The target is 7,8-dihydroneopterin aldolase from Verrucomicrobiaceae.

Target sequence: MESLHQIEIRRLKVSCHIGVPEEERALPQQLRVTVKLTSATPFEAMGDEISRTLDYAALASAIQDLSSARPRRLIETLAADVADLVLESPVVKSVEVTVEKHILPDTECVAVHLRRGR

Starting minibinder sequence: QSAYERELAELDEQIREVDGEVAAGDVSRATLRRQRRARGKRANVYGEIGEEVRKARKEDPAKAARLLRLLQ

Nothing here has been measured in a lab: all structures and effects on binding are a model's predictions.

What does E51K, a charge reversal in the binder's second helix, do? The starting design, our reference, has no reliable placement on the target, so E51 has no known partners.

Result: The mutant scores below the reference and is dropped. Its placement is also uncertain, so contacts cannot explain the loss.

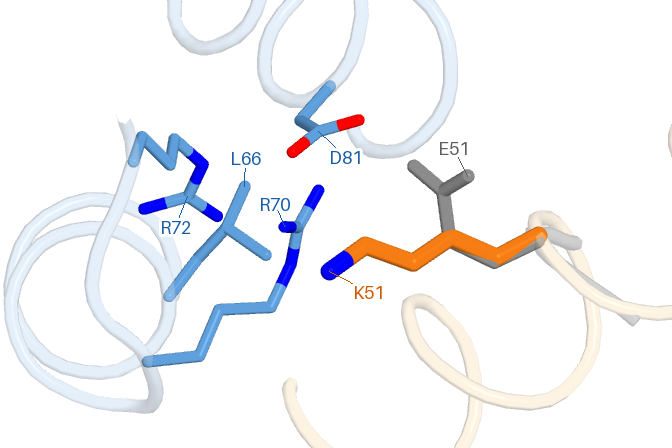
E51K near target L66, R70, R72 and D81, with the reference overlaid on the mutant's pose (old side chain gray, new one orange, target residues blue). Each close-up shows one of several predicted models, with close polar atoms joined by dashes; the description keeps to bonds found in a majority of the models.

How does R57L fare, trading a second-helix arginine with no assignable contacts for a hydrophobic leucine?

Result: It ranks about level, and the reference stays. The model still cannot settle where the binder sits.

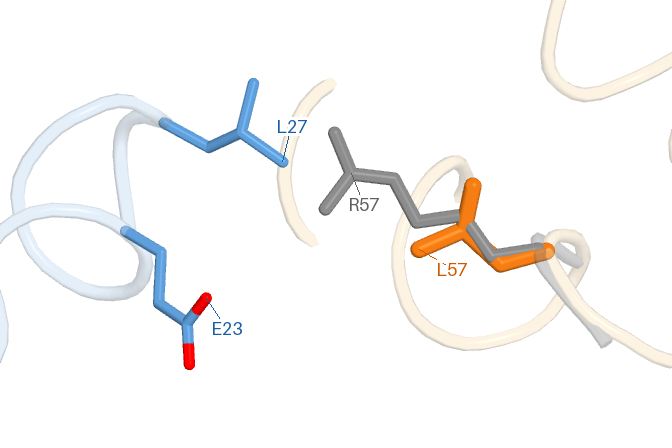
R57L, shown with target E23 and L27.

What if E48Q+R54S replaces two charged second-helix residues, neither with known partners, with neutral polar ones?

Result: The pair is predicted to diminish binding. No dependable pose emerges, and the effects of the two mutations cannot be separated.

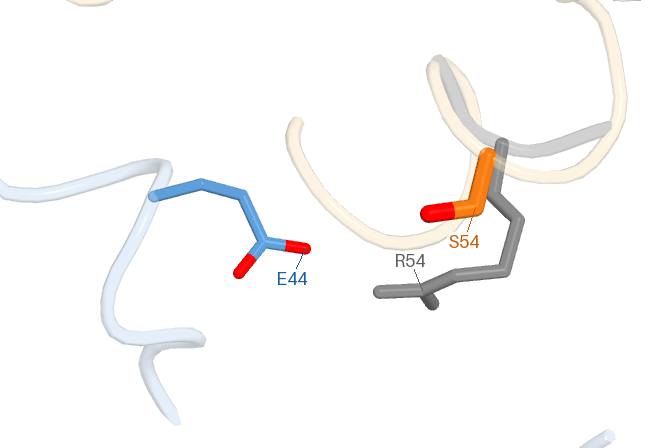
R54S with target E44, the reference overlaid on the mutant's pose.

Glycine has no side chain, and the surroundings of G47 on the target are undefined. What comes of G47K, which adds a long, positive one to the second helix?

Result: A predicted loss. Lysine generally suits a helix better than glycine, so helix preference alone seems insufficient here, but the binder remains unplaced.

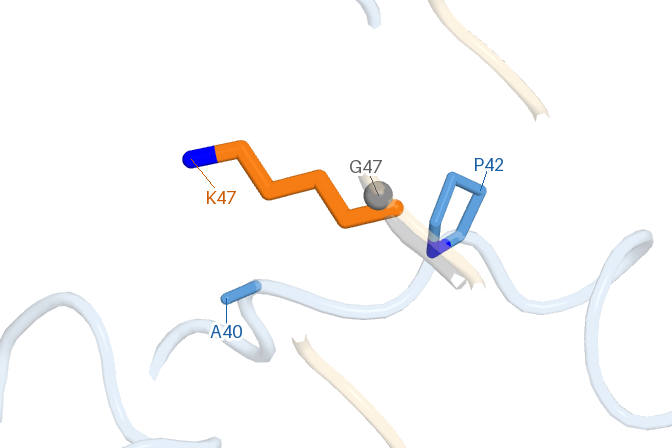
G47K with target A40 and P42, the reference overlaid on the mutant's pose.

Does R57S, putting a small polar residue at that unplaced second-helix arginine, change the ranking?

Result: Hardly at all, and the pose stays unresolved. With arginine, leucine and serine scoring alike, this design appears indifferent to position 57.

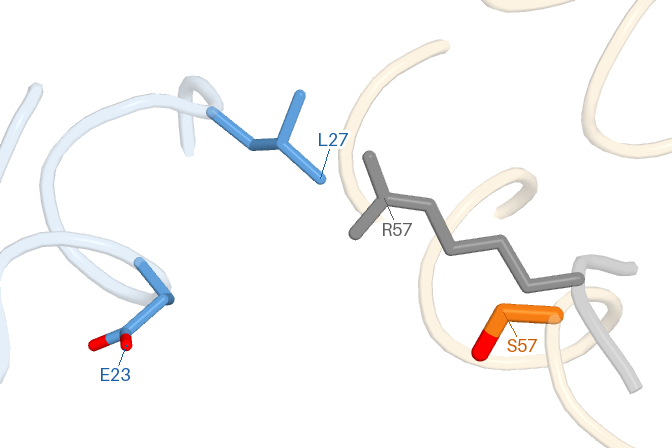
R57S, shown with target E23 and L27.

What happens when R36L+R54F turns two second-helix arginines, both without established contacts, into hydrophobic residues?

Result: The mutant ranks lower. It offers no trustworthy interface to inspect, and either mutation could be responsible.

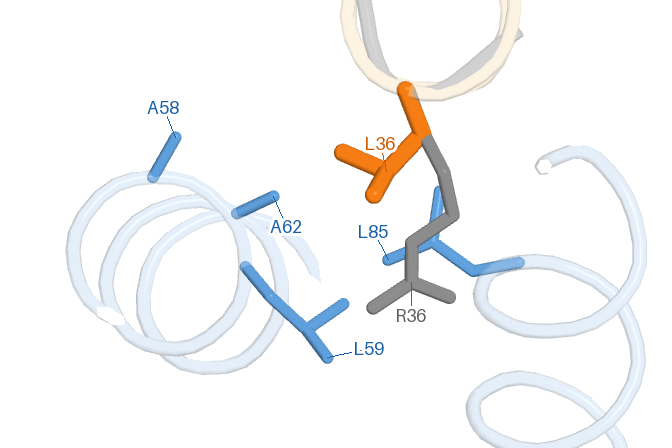
R36L with target A58, L59, A62 and L85, the reference overlaid on the mutant's pose.

G50K+L68A adds a charge to the second helix and trims a leucine in the third, at sites with no known target partners. How does it compare?

Result: It scores below the reference, again without a clear pose. Shortening a leucine can loosen a helical bundle, but nothing isolates that effect here.

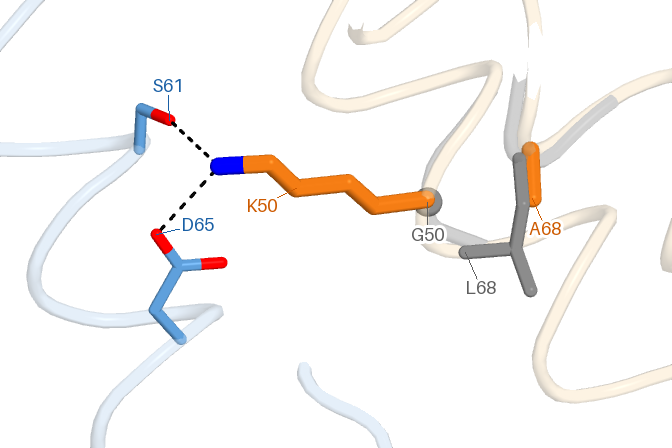
G50K+L68A with target S61 and D65, the reference overlaid on the mutant's pose.

What about R54N alone, a short neutral amide in place of a second-helix arginine whose contacts are undetermined?

Result: Binding is predicted to diminish, and the placement remains doubtful. Asparagine's low preference for helices is one possible cause.

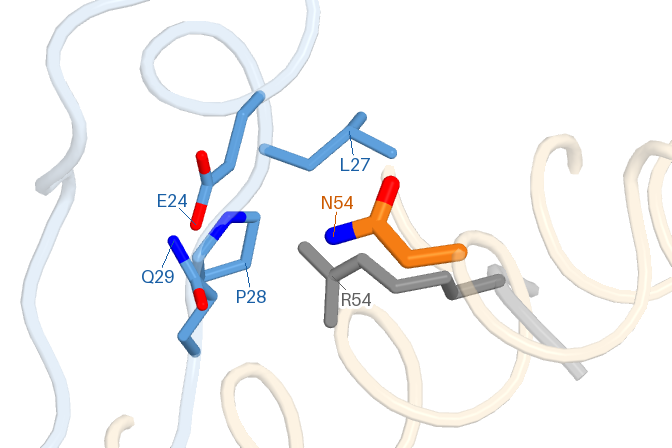
R54N, shown with target E24, L27, P28 and Q29.

How does the second helix take G50Y, a large aromatic ring at a glycine with no identified partner?

Result: The mutant ranks lower and has no reliable pose. Both mutants that enlarge position 50 lose ground, which may mean room is limited, though the earlier one also carries L68A.

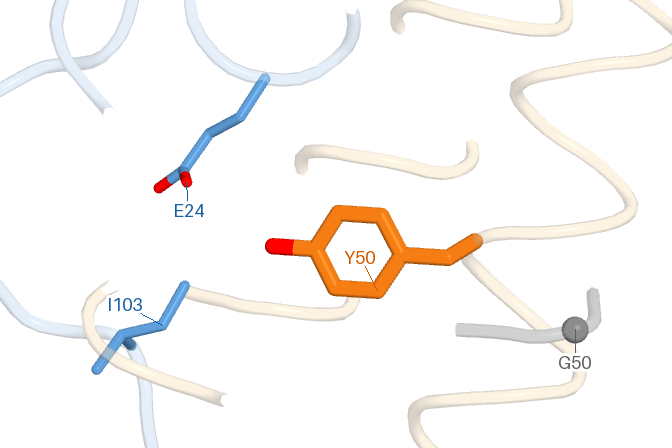
G50Y with target E24 and I103, the reference overlaid on the mutant's pose.

N44, also in the second helix, has no contacts we can trust. What does N44T do by swapping its amide for a branched side chain with a hydroxyl?

Result: The swap brings a predicted loss, which the uncertain pose leaves unexplained.

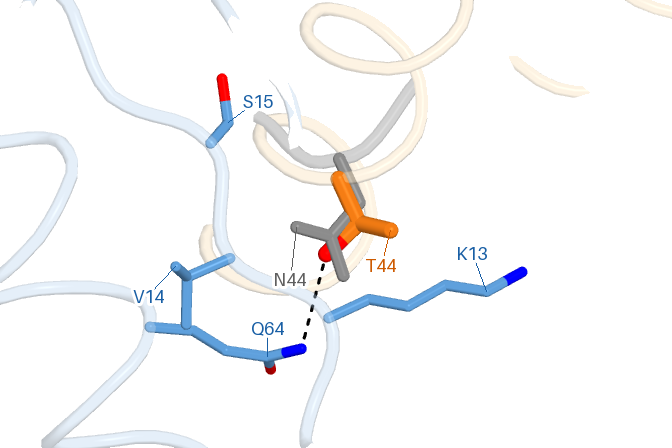
N44T, shown with target K13, V14, S15 and Q64.

Where does R37Y rank, with tyrosine replacing another second-helix arginine of unknown contacts?

Result: About even with the reference, so it is not kept. Y37 makes no consistent contact with the target, which may be why it matters little.

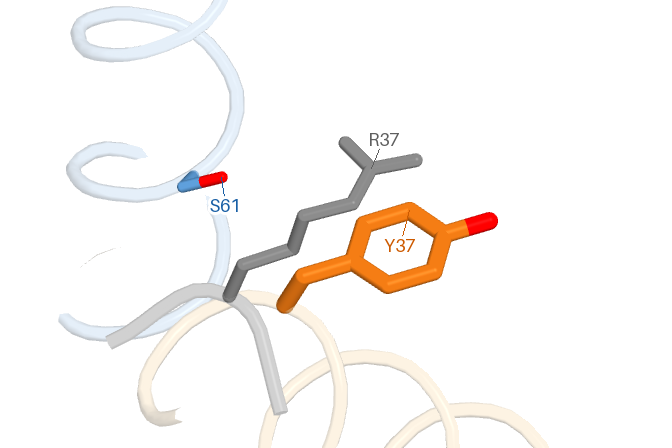
R37Y, shown with target S61.

What if the unplaced N44 of the second helix becomes long and positive, as in N44R?

Result: This scores below the reference, with no settled pose to show why. Neither threonine nor arginine matches asparagine here, and the starting design is still the reference.

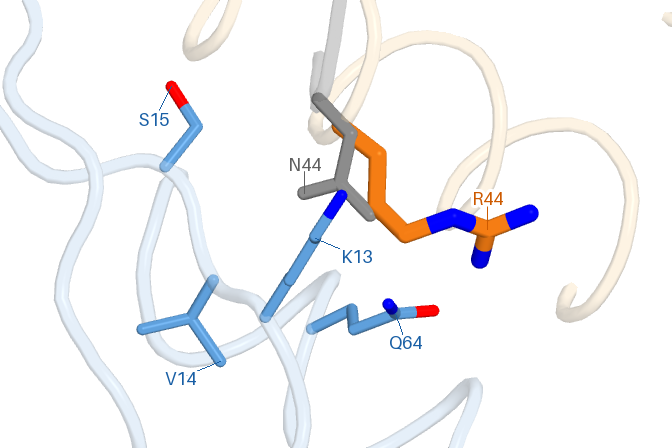
N44R, shown with target K13, V14, S15 and Q64.

What follows from G40H, which puts an imidazole ring on a second-helix glycine with no defined contacts?

Result: A predicted gain, and this mutant becomes the reference. The binder now has a defined pose, with H40 resting against S61 and Q64 on a target helix and hydrogen bonding to Q64 and D65. Histidine offers a flat surface along with nitrogens that can donate or accept hydrogen bonds, so it probably anchors this polar patch as glycine cannot.

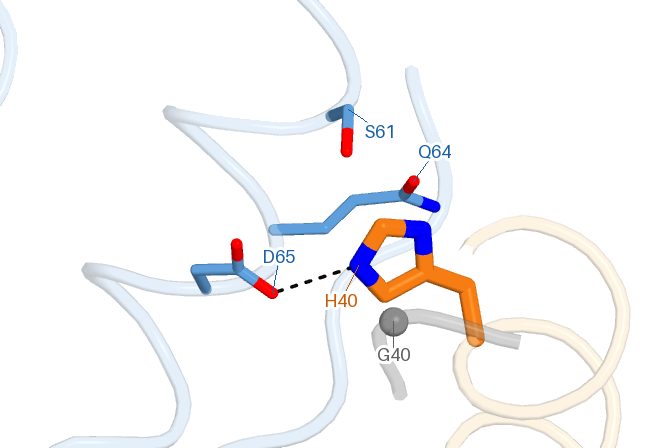
G40H, shown with target S61, Q64 and D65.

In this reference, E51 of the second helix only grazes target P28, Q29 and Q30. What does the shorter, uncharged side chain of E51T do?

Result: It is predicted to boost binding and joins G40H in the reference. T51 hydrogen bonds to the backbone of target Q30, in a strand. Elsewhere, binder G47 gains a backbone-to-backbone hydrogen bond with Q30, and binder R54 gains packing and a salt bridge with target E24.

A short side chain plausibly lets the helix lie closer to the strand than glutamate or lysine would. Such a close approach could also account for the loss with G47K, although that mutation and E51K were made in a design with no clear pose.

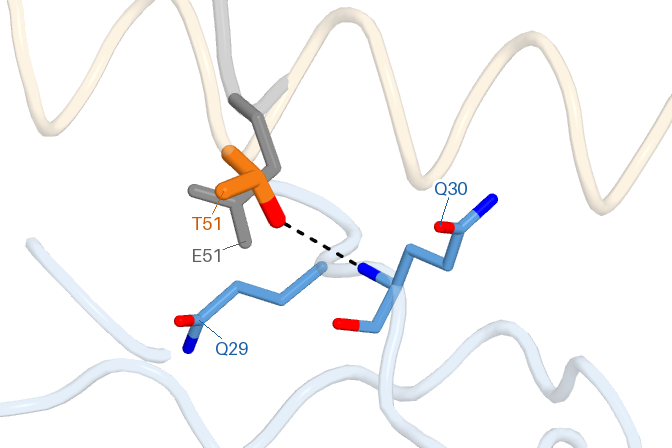
E51T, shown with target Q29 and Q30.

R36, in the second helix, hydrogen bonds to target S61 and forms a salt bridge with target D65. How does an aromatic replacement, R36Y, fare?

Result: It ranks far lower and is discarded. The model can no longer place the binder with confidence. A likely reading is that the bulky, rigid ring cannot reproduce the polar contacts that a flexible side chain makes here.

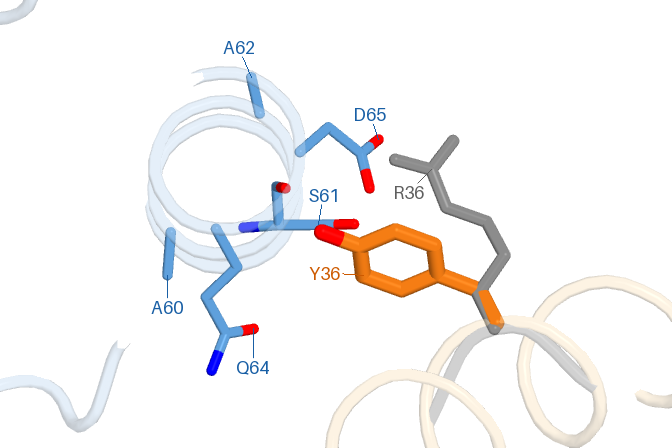
R36Y overlaid on the reference's pose, with target A60, S61, A62, Q64 and D65.

L71, in the third helix, leans on P28 in a target loop. Does L71I, which keeps the size but moves the branch point, make a difference?

Result: The mutant scores below the reference, so leucine stays. I71 still touches P28, but binder K55 loses its packing against target H102. The altered shape may shift the helices a little, though that lost contact need not be the cause.

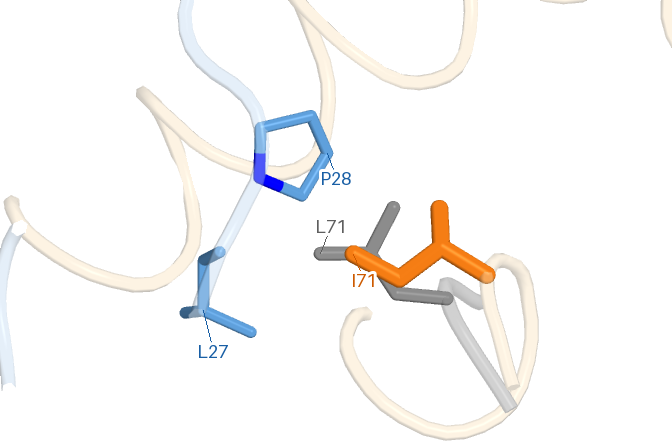
L71I, shown with target L27 and P28.

What does R36Q+R54L do to the second helix? R36 has its hydrogen bond to target S61 and its salt bridge to D65. R54 lies against target E24 and Q29, forms a salt bridge with E24 and hydrogen bonds to the backbone of H102.

Result: A large predicted gain, and both mutations enter the reference. Q36 keeps the hydrogen bond to S61 without the salt bridge. L54 gives up arginine's polar bonds but nestles among target E24, L27, Q29 and I103. Binder N44 gains a backbone hydrogen bond to target Q30, while binder K55 loses its contact with target H102, suggesting that this contact is dispensable.

Leucine probably suits the hydrophobic patch formed by L27 and I103, and glutamine retains a flexible polar reach that tyrosine lacks. Neither mutation is tested alone, so neither can take the credit. The earlier loss with R36L+R54F, made in the starting design, cautions that hydrophobicity at 54 is not sufficient in itself.

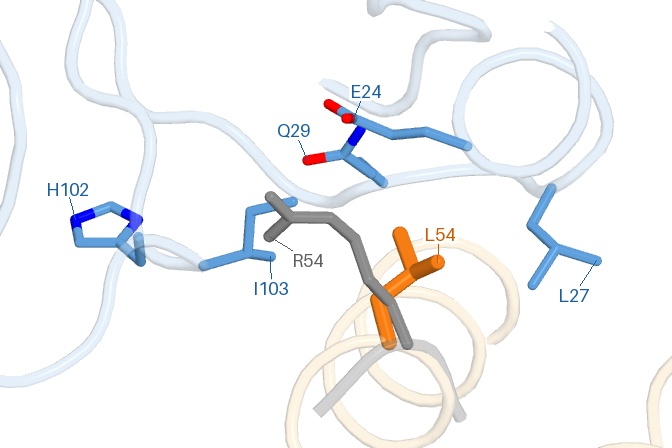
R54L, shown with target E24, L27, Q29, H102 and I103.

The best design overall carries R36Q+G40H+E51T+R54L, ranks far higher than the start and has a confidently predicted interface.

Final sequence: QSAYERELAELDEQIREVDGEVAAGDVSRATLRRQQRARHKRANVYGEIGTEVLKARKEDPAKAARLLRLLQ

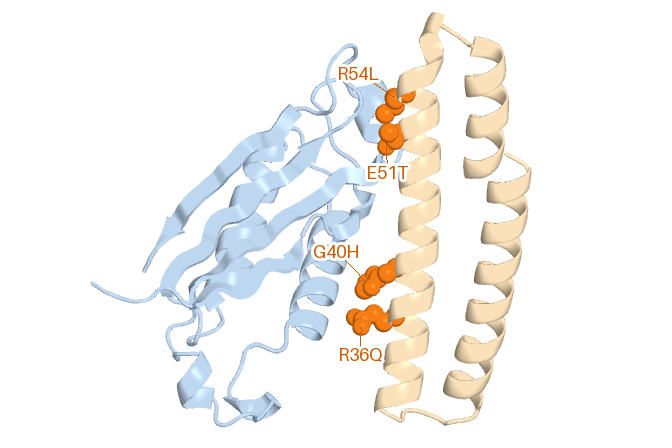
The whole final complex, with the target pale blue, the binder pale orange and the side chains changed by R36Q+G40H+E51T+R54L as orange spheres.

For this target, the predictions favor a binder whose second helix spans a polar helix, a stretch of strand and a pair of loops. Against target S61, Q64 and D65, they favor histidine at binder position 40 for packing and hydrogen bonding, supported by a flexible polar residue such as glutamine at 36. Along the strands, they favor a short hydrogen-bonding threonine at 51 and the retention of binder A43, N44 and G47, with backbone hydrogen bonds linking A43 to target S15 and the other two to Q30. At the loops, they favor nonpolar packing: binder V53 and L54 on target L27, binder L54 and K55 on target I103, and binder L71 on target P28.

The predictions argue against tyrosine at 36 and isoleucine at 71. With less structural support, they also disfavor lysine at 47 or 51, tyrosine at 50, asparagine at 54, and threonine or arginine at 44. Overall, close fit and well-placed hydrogen bonds appear to count for more in predicted binding than keeping salt bridges.